# Nanobody substitutions against a cyclophilin TM1367-like protein

The target is a cyclophilin TM1367-like domain-containing protein from a Candidatus Bathyarchaeota archaeon.

Target sequence: MAVSKIPVKIIVEGLEESEGVLARILSPRTVDAIVRLLPLEGRAGVWQGGVYFAVPLKMGAEKPRETVKMGDLAYWPLGSAFCIFFEDMRPHTPVNLIGQITGSIEVFRRVRSGMRIRVERRID

Starting nanobody, numbered sequentially along the chain: EVQLQASGGGLVQAGGSLRLSCAASRSLSDFNFVGWYRQAPGKQRELVASILPFGVTNYPDSVKGRFAISRDNAENTVYLQMNSLKPEDTAVYYCNTFTLSSSSFWGQGTQVTVSS

In silico complex, binder last:
Amino acid sequence: MAVSKIPVKIIVEGLEESEGVLARILSPRTVDAIVRLLPLEGRAGVWQGGVYFAVPLKMGAEKPRETVKMGDLAYWPLGSAFCIFFEDMRPHTPVNLIGQITGSIEVFRRVRSGMRIRVERRID
Amino acid sequence: EVQLQASGGGLVQAGGSLRLSCAASRSLSDFNFVGWYRQAPGKQRELVASILPFGVTNYPDSVKGRFAISRDNAENTVYLQMNSLKPEDTAVYYCNTFTLSSSSFWGQGTQVTVSS
């Protein structure tokens, strides 16, 4: 039995932590696969409007979106990566939406390339 | 803007190897994605290898275990080592890079022909 929404903590090396929620309704197969792999960790890549890190998950498109909103969490199939968007944008390749930030979004504007990001299920 | 130049193609016997190179006119660390694609006559262009800034690589099942992508940051060059080549690997091979917030940049292709 899968929980419809899964709260997570998002921890960036040297910065204050933030929070989010993964939502199965957005991309059920992708969210289930990500939840089974939590905790996830990697080195940050950056672009204008977001950050990402590679994850050990190889999945194709699921309900792919060509636009995202500030605060969206997504899986990027082409890059096999967990993405955090802090601006509205049109990603160059489509993404599978998986959730939303519920804590500070502003912390992600300070992430630099190479910083460690960890996402783990929030218990309590 | 970046210019990409792919090279290293040629004619090779089935079971053989080739190493392709993609030289970039500026640092590839400025980009989120570097990939090798191929296109055979009458077919869609398909991704055969990709590499992210911190060395994470991905391959489709059709080439997994036979192809290896690597990066030389000092040379601004990405390589595709192709082993155990098969006639179905015959195609023009292209390299590509982009950031998620920008457009793609493509190199000129290099022909790989695998004979039986």

All structures and binding effects described here are computed, and none has been measured.

## The CDR loops and the target's aromatic residues

Binder P53, in CDR2, rests against target Y52. How does P53Q compare with the starting design?

Result: Predicted affinity is lower, so the starting design remains the reference, the best design so far. The variant has no reliable modelled pose. Proline restricts the backbone, and replacing it may loosen the loop in this setting.

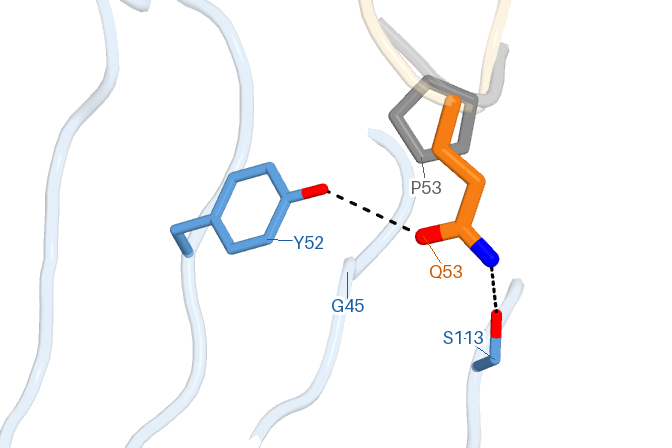
P53Q near target G45, Y52 and S113, with the old side chain in gray, the new one in orange and target residues in blue. Each close-up shows one of several predicted models, with close polar atoms joined by dashes; the text follows the consensus of the predictions, so the two can differ.

In CDR3, binder L100 packs against target W47, W76, F85 and P91, and forms a backbone-to-backbone hydrogen bond with target H92. What does L100M do?

Result: It is predicted to strengthen binding, and the variant becomes the reference. M100 keeps all these contacts except F85. Its flexible, unbranched side chain may fit more comfortably against the two tryptophans.

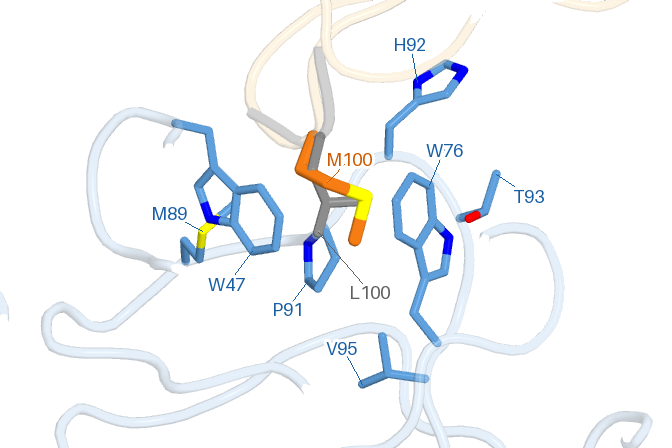
L100M among target W47, W76, P91 and H92.

Binder F33, in CDR1, lies against target W76 and L78, while binder F54, in CDR2, meets target R43, S113 and G114. What follows from F33M with F54W?

Result: The predicted loss is large, and the pair is dropped. No trustworthy pose emerges, and this variant alone cannot show which substitution is responsible.

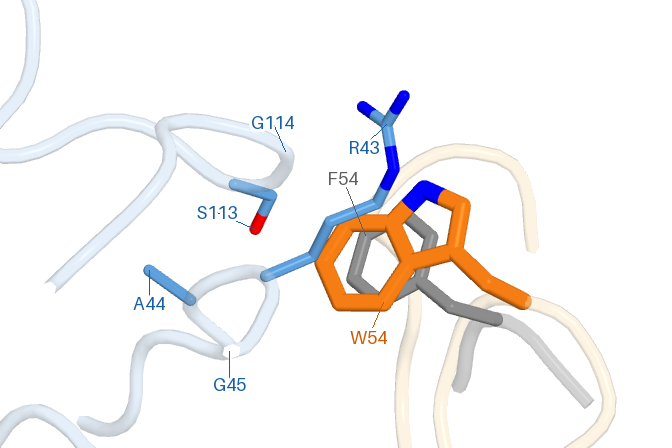
F54W beside target R43, A44, S113 and G114.

Binder F98, in CDR3, contacts target W76, L78 and H92, and the backbone of binder S102 hydrogen-bonds to that same histidine. How do F98N and S102N fare together?

Result: The variant ranks far lower, with no dependable pose, and is discarded. A small amide probably replaces the nonpolar ring poorly, though S102N may also contribute.

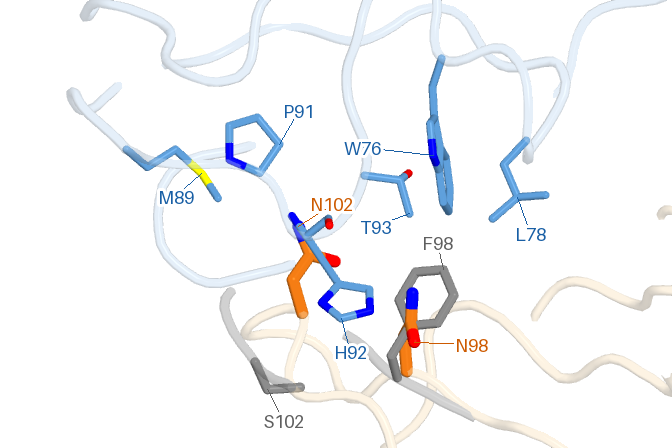
F98N and S102N overlaid on the reference pose, near target W76, L78 and H92.

## CDR2 and the tip of CDR3

In CDR2, binder L52 touches target G79, and binder P53 touches target Y52. What is the effect of L52V with P53Q?

Result: The pair brings a predicted gain and becomes part of the reference. Binder V52 reaches both target Y52 and G79, and the Q53 backbone hydrogen-bonds to target Y52. Binder S101 gains contact with target W47 and Q48, while binder N32 loses a hydrogen bond to target Y52 and binder V56 stops packing on target A54.

Unlike proline, glutamine has a backbone NH to donate. Since P53Q alone ranked lower, the shorter valine may let the loop settle where that backbone is useful. L52V is not tested alone.

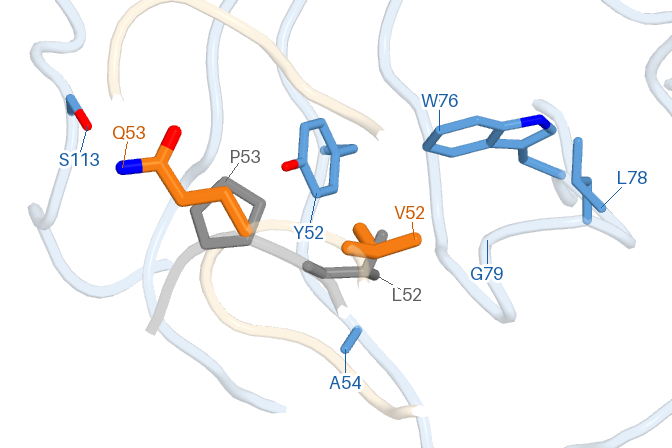
L52V and P53Q near target Y52, W76 and G79.

Binder G55, in CDR2, grazes target A54, and binder S102 bonds to target H92 through its backbone. How does G55T with S102L rank?

Result: It ranks far lower, leaving the reference unchanged. T55 makes no lasting target contact, and L102 keeps the backbone bond. Binder Q53 trades its backbone bond to target Y52 for packing there and bonds to the backbones of target R43 and A54. Binder F54 loses its packing on target R43 and A44. This rearrangement suggests a disturbed CDR2, but either substitution could cause the loss.

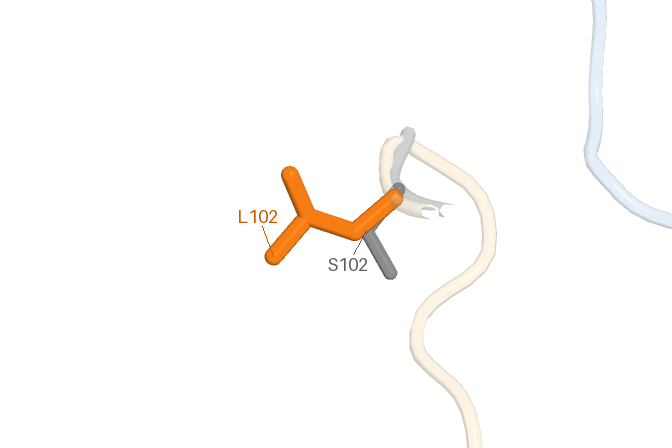
S102L, with no target residue close enough to be drawn.

What does S102D do on its own, at the CDR3 serine whose backbone bonds to target H92?

Result: It is predicted to be very harmful and is not kept. The pose is uncertain, so contacts offer no explanation. A negative charge may be poorly accommodated here or may alter the loop's shape.

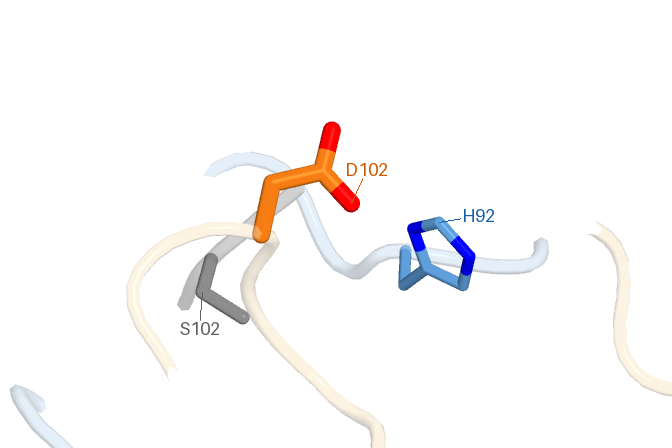
S102D beside target H92.

Binder F54 now lies across target R43, A44, G45, S113 and G114, while binder V56, also in CDR2, only brushes target S80. What happens with F54W and V56G?

Result: Predicted affinity is higher, and this variant becomes the reference. W54 keeps its packing on all but G45 and adds hydrogen bonds to target S113 and the target A44 backbone. G56 has no persistent target contact, and binder S101 stops packing on target Q48.

Tryptophan offers a broad ring with an NH donor, which plausibly suits this partly polar surface, although glycine may also help by freeing the loop. The result casts suspicion on F33M in the earlier F54W pairing, but the surrounding sequence has changed since then.

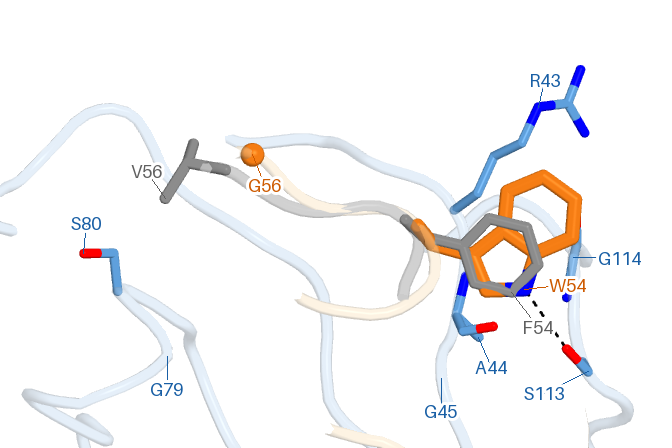
F54W and V56G near target R43, A44, S80, S113 and G114.

Binder G55 lightly touches target A54, and binder S101, in CDR3, skims target W47, Q48 and M89. How does G55S with S101T compare?

Result: The pair is predicted to weaken binding greatly and is set aside. S55 bonds to the target G79 backbone, and T101 packs on target Q48 and M89. Binder N32, V52 and M100 also gain contacts, but binder F33 loses target W76 and binder W54 stops packing on target S113. The added contacts may come at the expense of better ones. Both variants that replace G55 rank far lower, though neither isolates it.

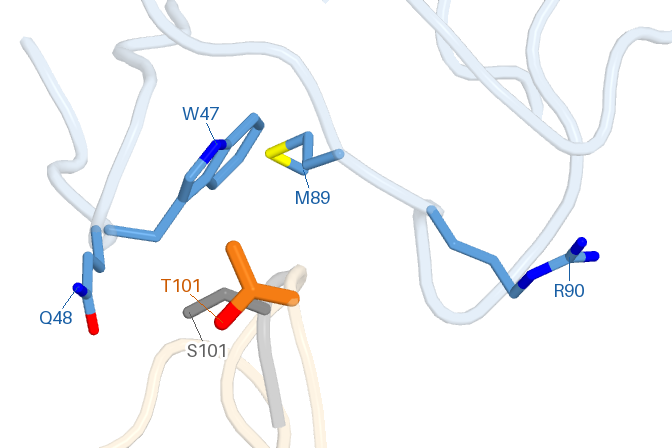
S101T beside target W47, Q48, M89 and R90.

Binder N58, in CDR2, hydrogen-bonds to target K58, and binder F98 packs on target W76, L78 and H92. What comes of N58Y with F98N?

Result: There is a large predicted loss, so the reference stands. Y58 packs against the lysine instead of bonding to it, and N98 makes only glancing contact with target L78, H92 and T93. Binder M100 gains packing on target F85 and P91, a bond to target H92 shifts from binder S104 to the S103 backbone, and W54 loses packing on target S113. Removing the F98 ring is a likely cause, but N58Y may share the cost.

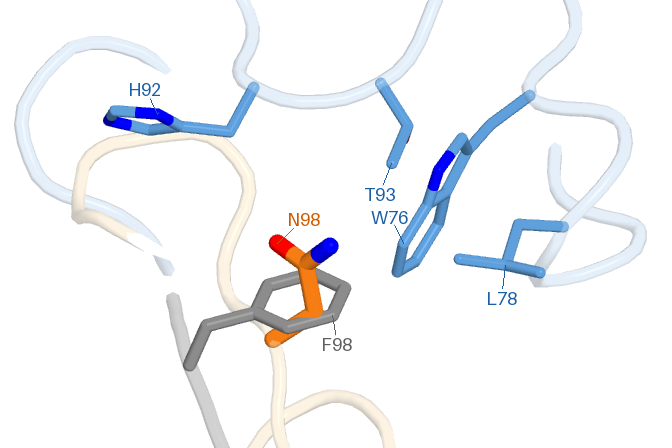
F98N near target W76, L78, H92 and T93.

## CDR1 against target W76 and L78

Binder F33 sits against target W76 and L78. How does F33W perform?

Result: The variant ranks lower and is not carried forward. W33 touches the same two residues, so the contacts do not explain the difference. The larger ring may fit less well.

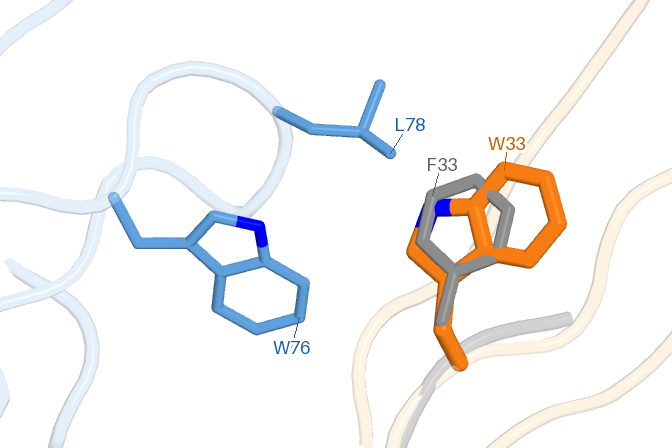
F33W against target W76 and L78.

What does F33Y do at the same contact with target W76 and L78?

Result: Predicted affinity is much lower, and F33 stays. Again the contact partners are unchanged. Tyrosine adds only a hydroxyl, which may be costly to bury without a partner. Both replacements bring extra size and a polar group to a site that seems to prefer a plain phenyl ring.

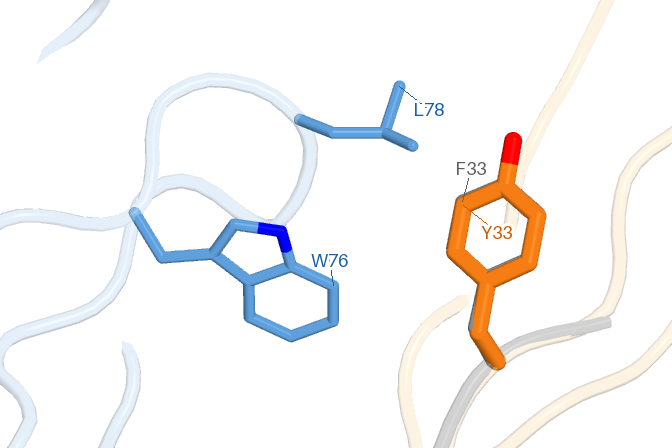
F33Y against target W76 and L78.

## The surfaces around target S113 and H92

Binder W54 packs on target R43, A44, S113 and G114, with hydrogen bonds to S113 and the A44 backbone. What is the effect of W54H?

Result: It is predicted to be harmless, ranking about level with the reference, which keeps W54. H54 packs on target R43, A44 and G114 and retains the S113 bond. A smaller ring that can hydrogen-bond appears sufficient, and the A44 bond seems dispensable.

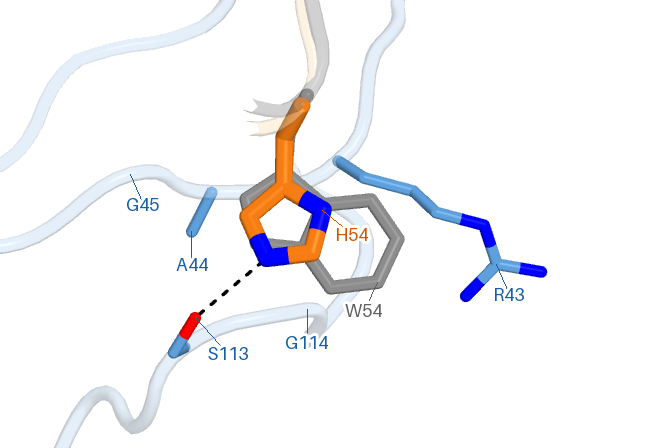
W54H near target R43, A44, S113 and G114.

Binder F98 presents its ring to target W76, L78 and H92. How does F98L fare?

Result: It is predicted to weaken binding sharply and is rejected. No reliable pose is found. Leucine is nonpolar too, so hydrophobicity alone appears insufficient.

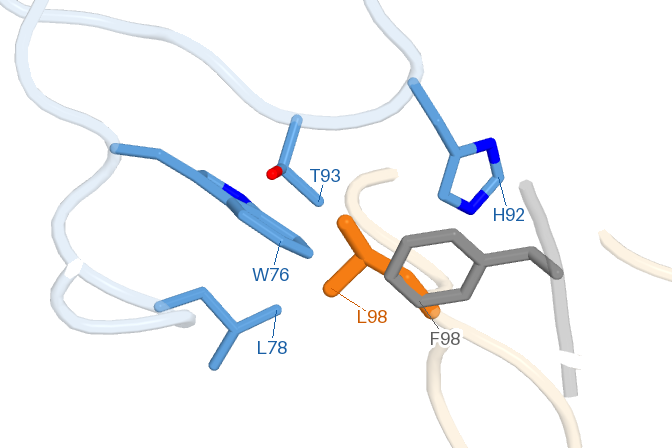
F98L overlaid on the reference pose, near target W76, L78 and H92.

How does F98I rank at this contact with target W76, L78 and H92?

Result: It ranks far lower, also without a dependable pose, and F98 remains. Neither branched side chain substitutes for phenylalanine, suggesting that the ring's size and flat face matter.

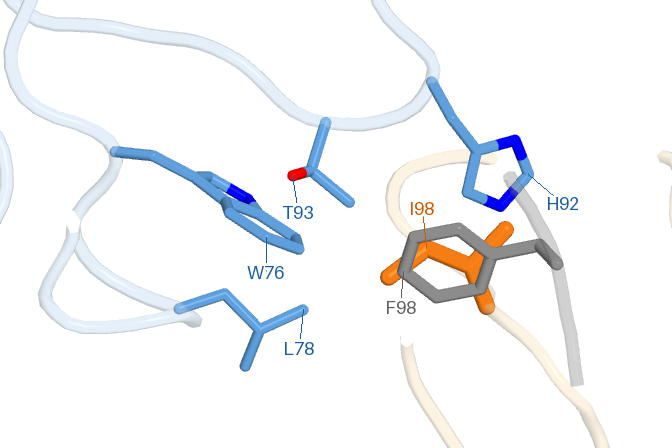
F98I overlaid on the reference pose, near target W76, L78 and H92.

Binder W54 covers target R43, A44, S113 and G114, and binder F98 meets target W76, L78 and H92. What do W54N and F98N do together?

Result: The predicted loss is large, the pose is uncertain, and neither is adopted. Every variant containing F98N ranks far lower, so this one says little about W54N itself.

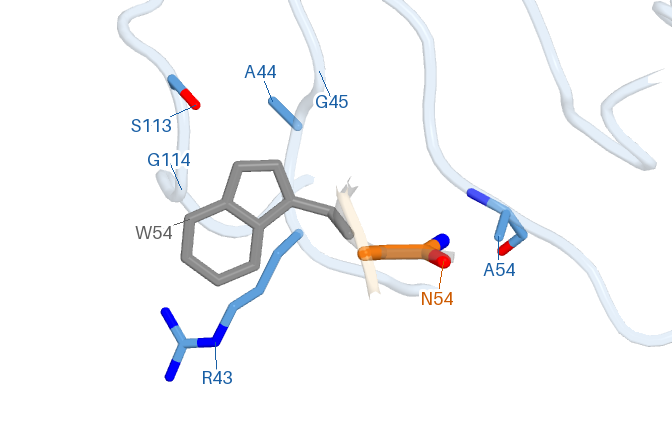
W54N overlaid on the reference pose, near target R43, A44, S113 and G114.

The backbone of binder S102 hydrogen-bonds to target H92. What does S102V do?

Result: Predicted affinity is lower, and the reference keeps serine. V102 loses the bond and only grazes H92, although binder F98 gains target T93 and binder M100 gains target P91. Every replacement tried here, alone or paired, ranks lower, even the leucine variant that keeps the bond. Small, polar, uncharged serine may best support the loop's shape.

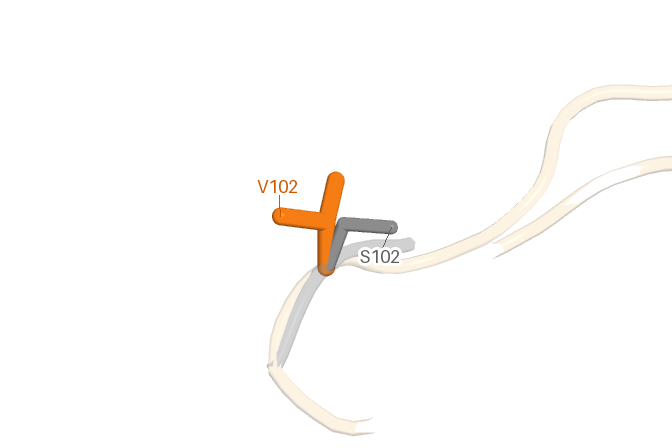
S102V, with no target residue near enough to be shown.

## The whole interface

The best design carries L52V, P53Q, F54W, V56G and L100M. It ranks far higher than the starting nanobody, and its interface is predicted with confidence.

Final sequence: EVQLQASGGGLVQAGGSLRLSCAASRSLSDFNFVGWYRQAPGKQRELVASIVQWGGTNYPDSVKGRFAISRDNAENTVYLQMNSLKPEDTAVYYCNTFTMSSSSFWGQGTQVTVSS

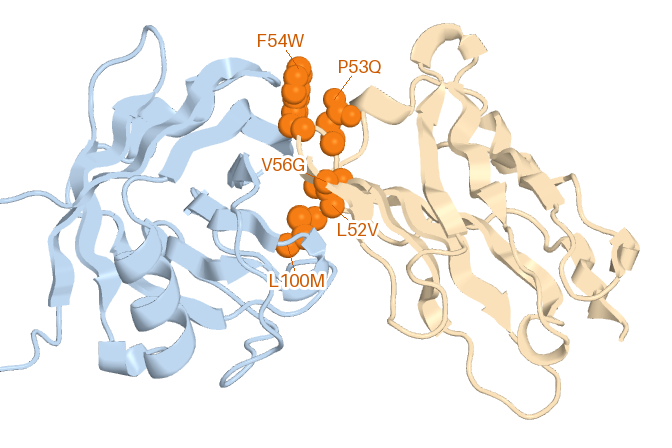
The final complex, with the target in pale blue, the binder in pale orange and side chains that differ from the start as orange spheres.

## What this target wants from a binder

The predictions favor a nonpolar core around target W76. Binder positions 33 and 98 do best with phenylalanine, both packing on target W76 and L78. Position 100 prefers methionine to leucine against target W47 and W76.

In CDR2, they favor V52 and Q53 together at target Y52. At binder position 54 they favor a ring that can hydrogen-bond to target S113, either tryptophan or histidine, in a loop carrying G56.

Polar contacts complete the modelled interface. Target H92 bonds to binder S104 and to the backbones of binder M100 and S102. Binder N32 bonds to the target V46 backbone, and binder N58 to target K58.

The predictions argue against larger or more polar rings at binder position 33, nonaromatic residues at 98, and aspartate or valine at 102. Keeping G55 also looks prudent, though that evidence comes only from paired substitutions.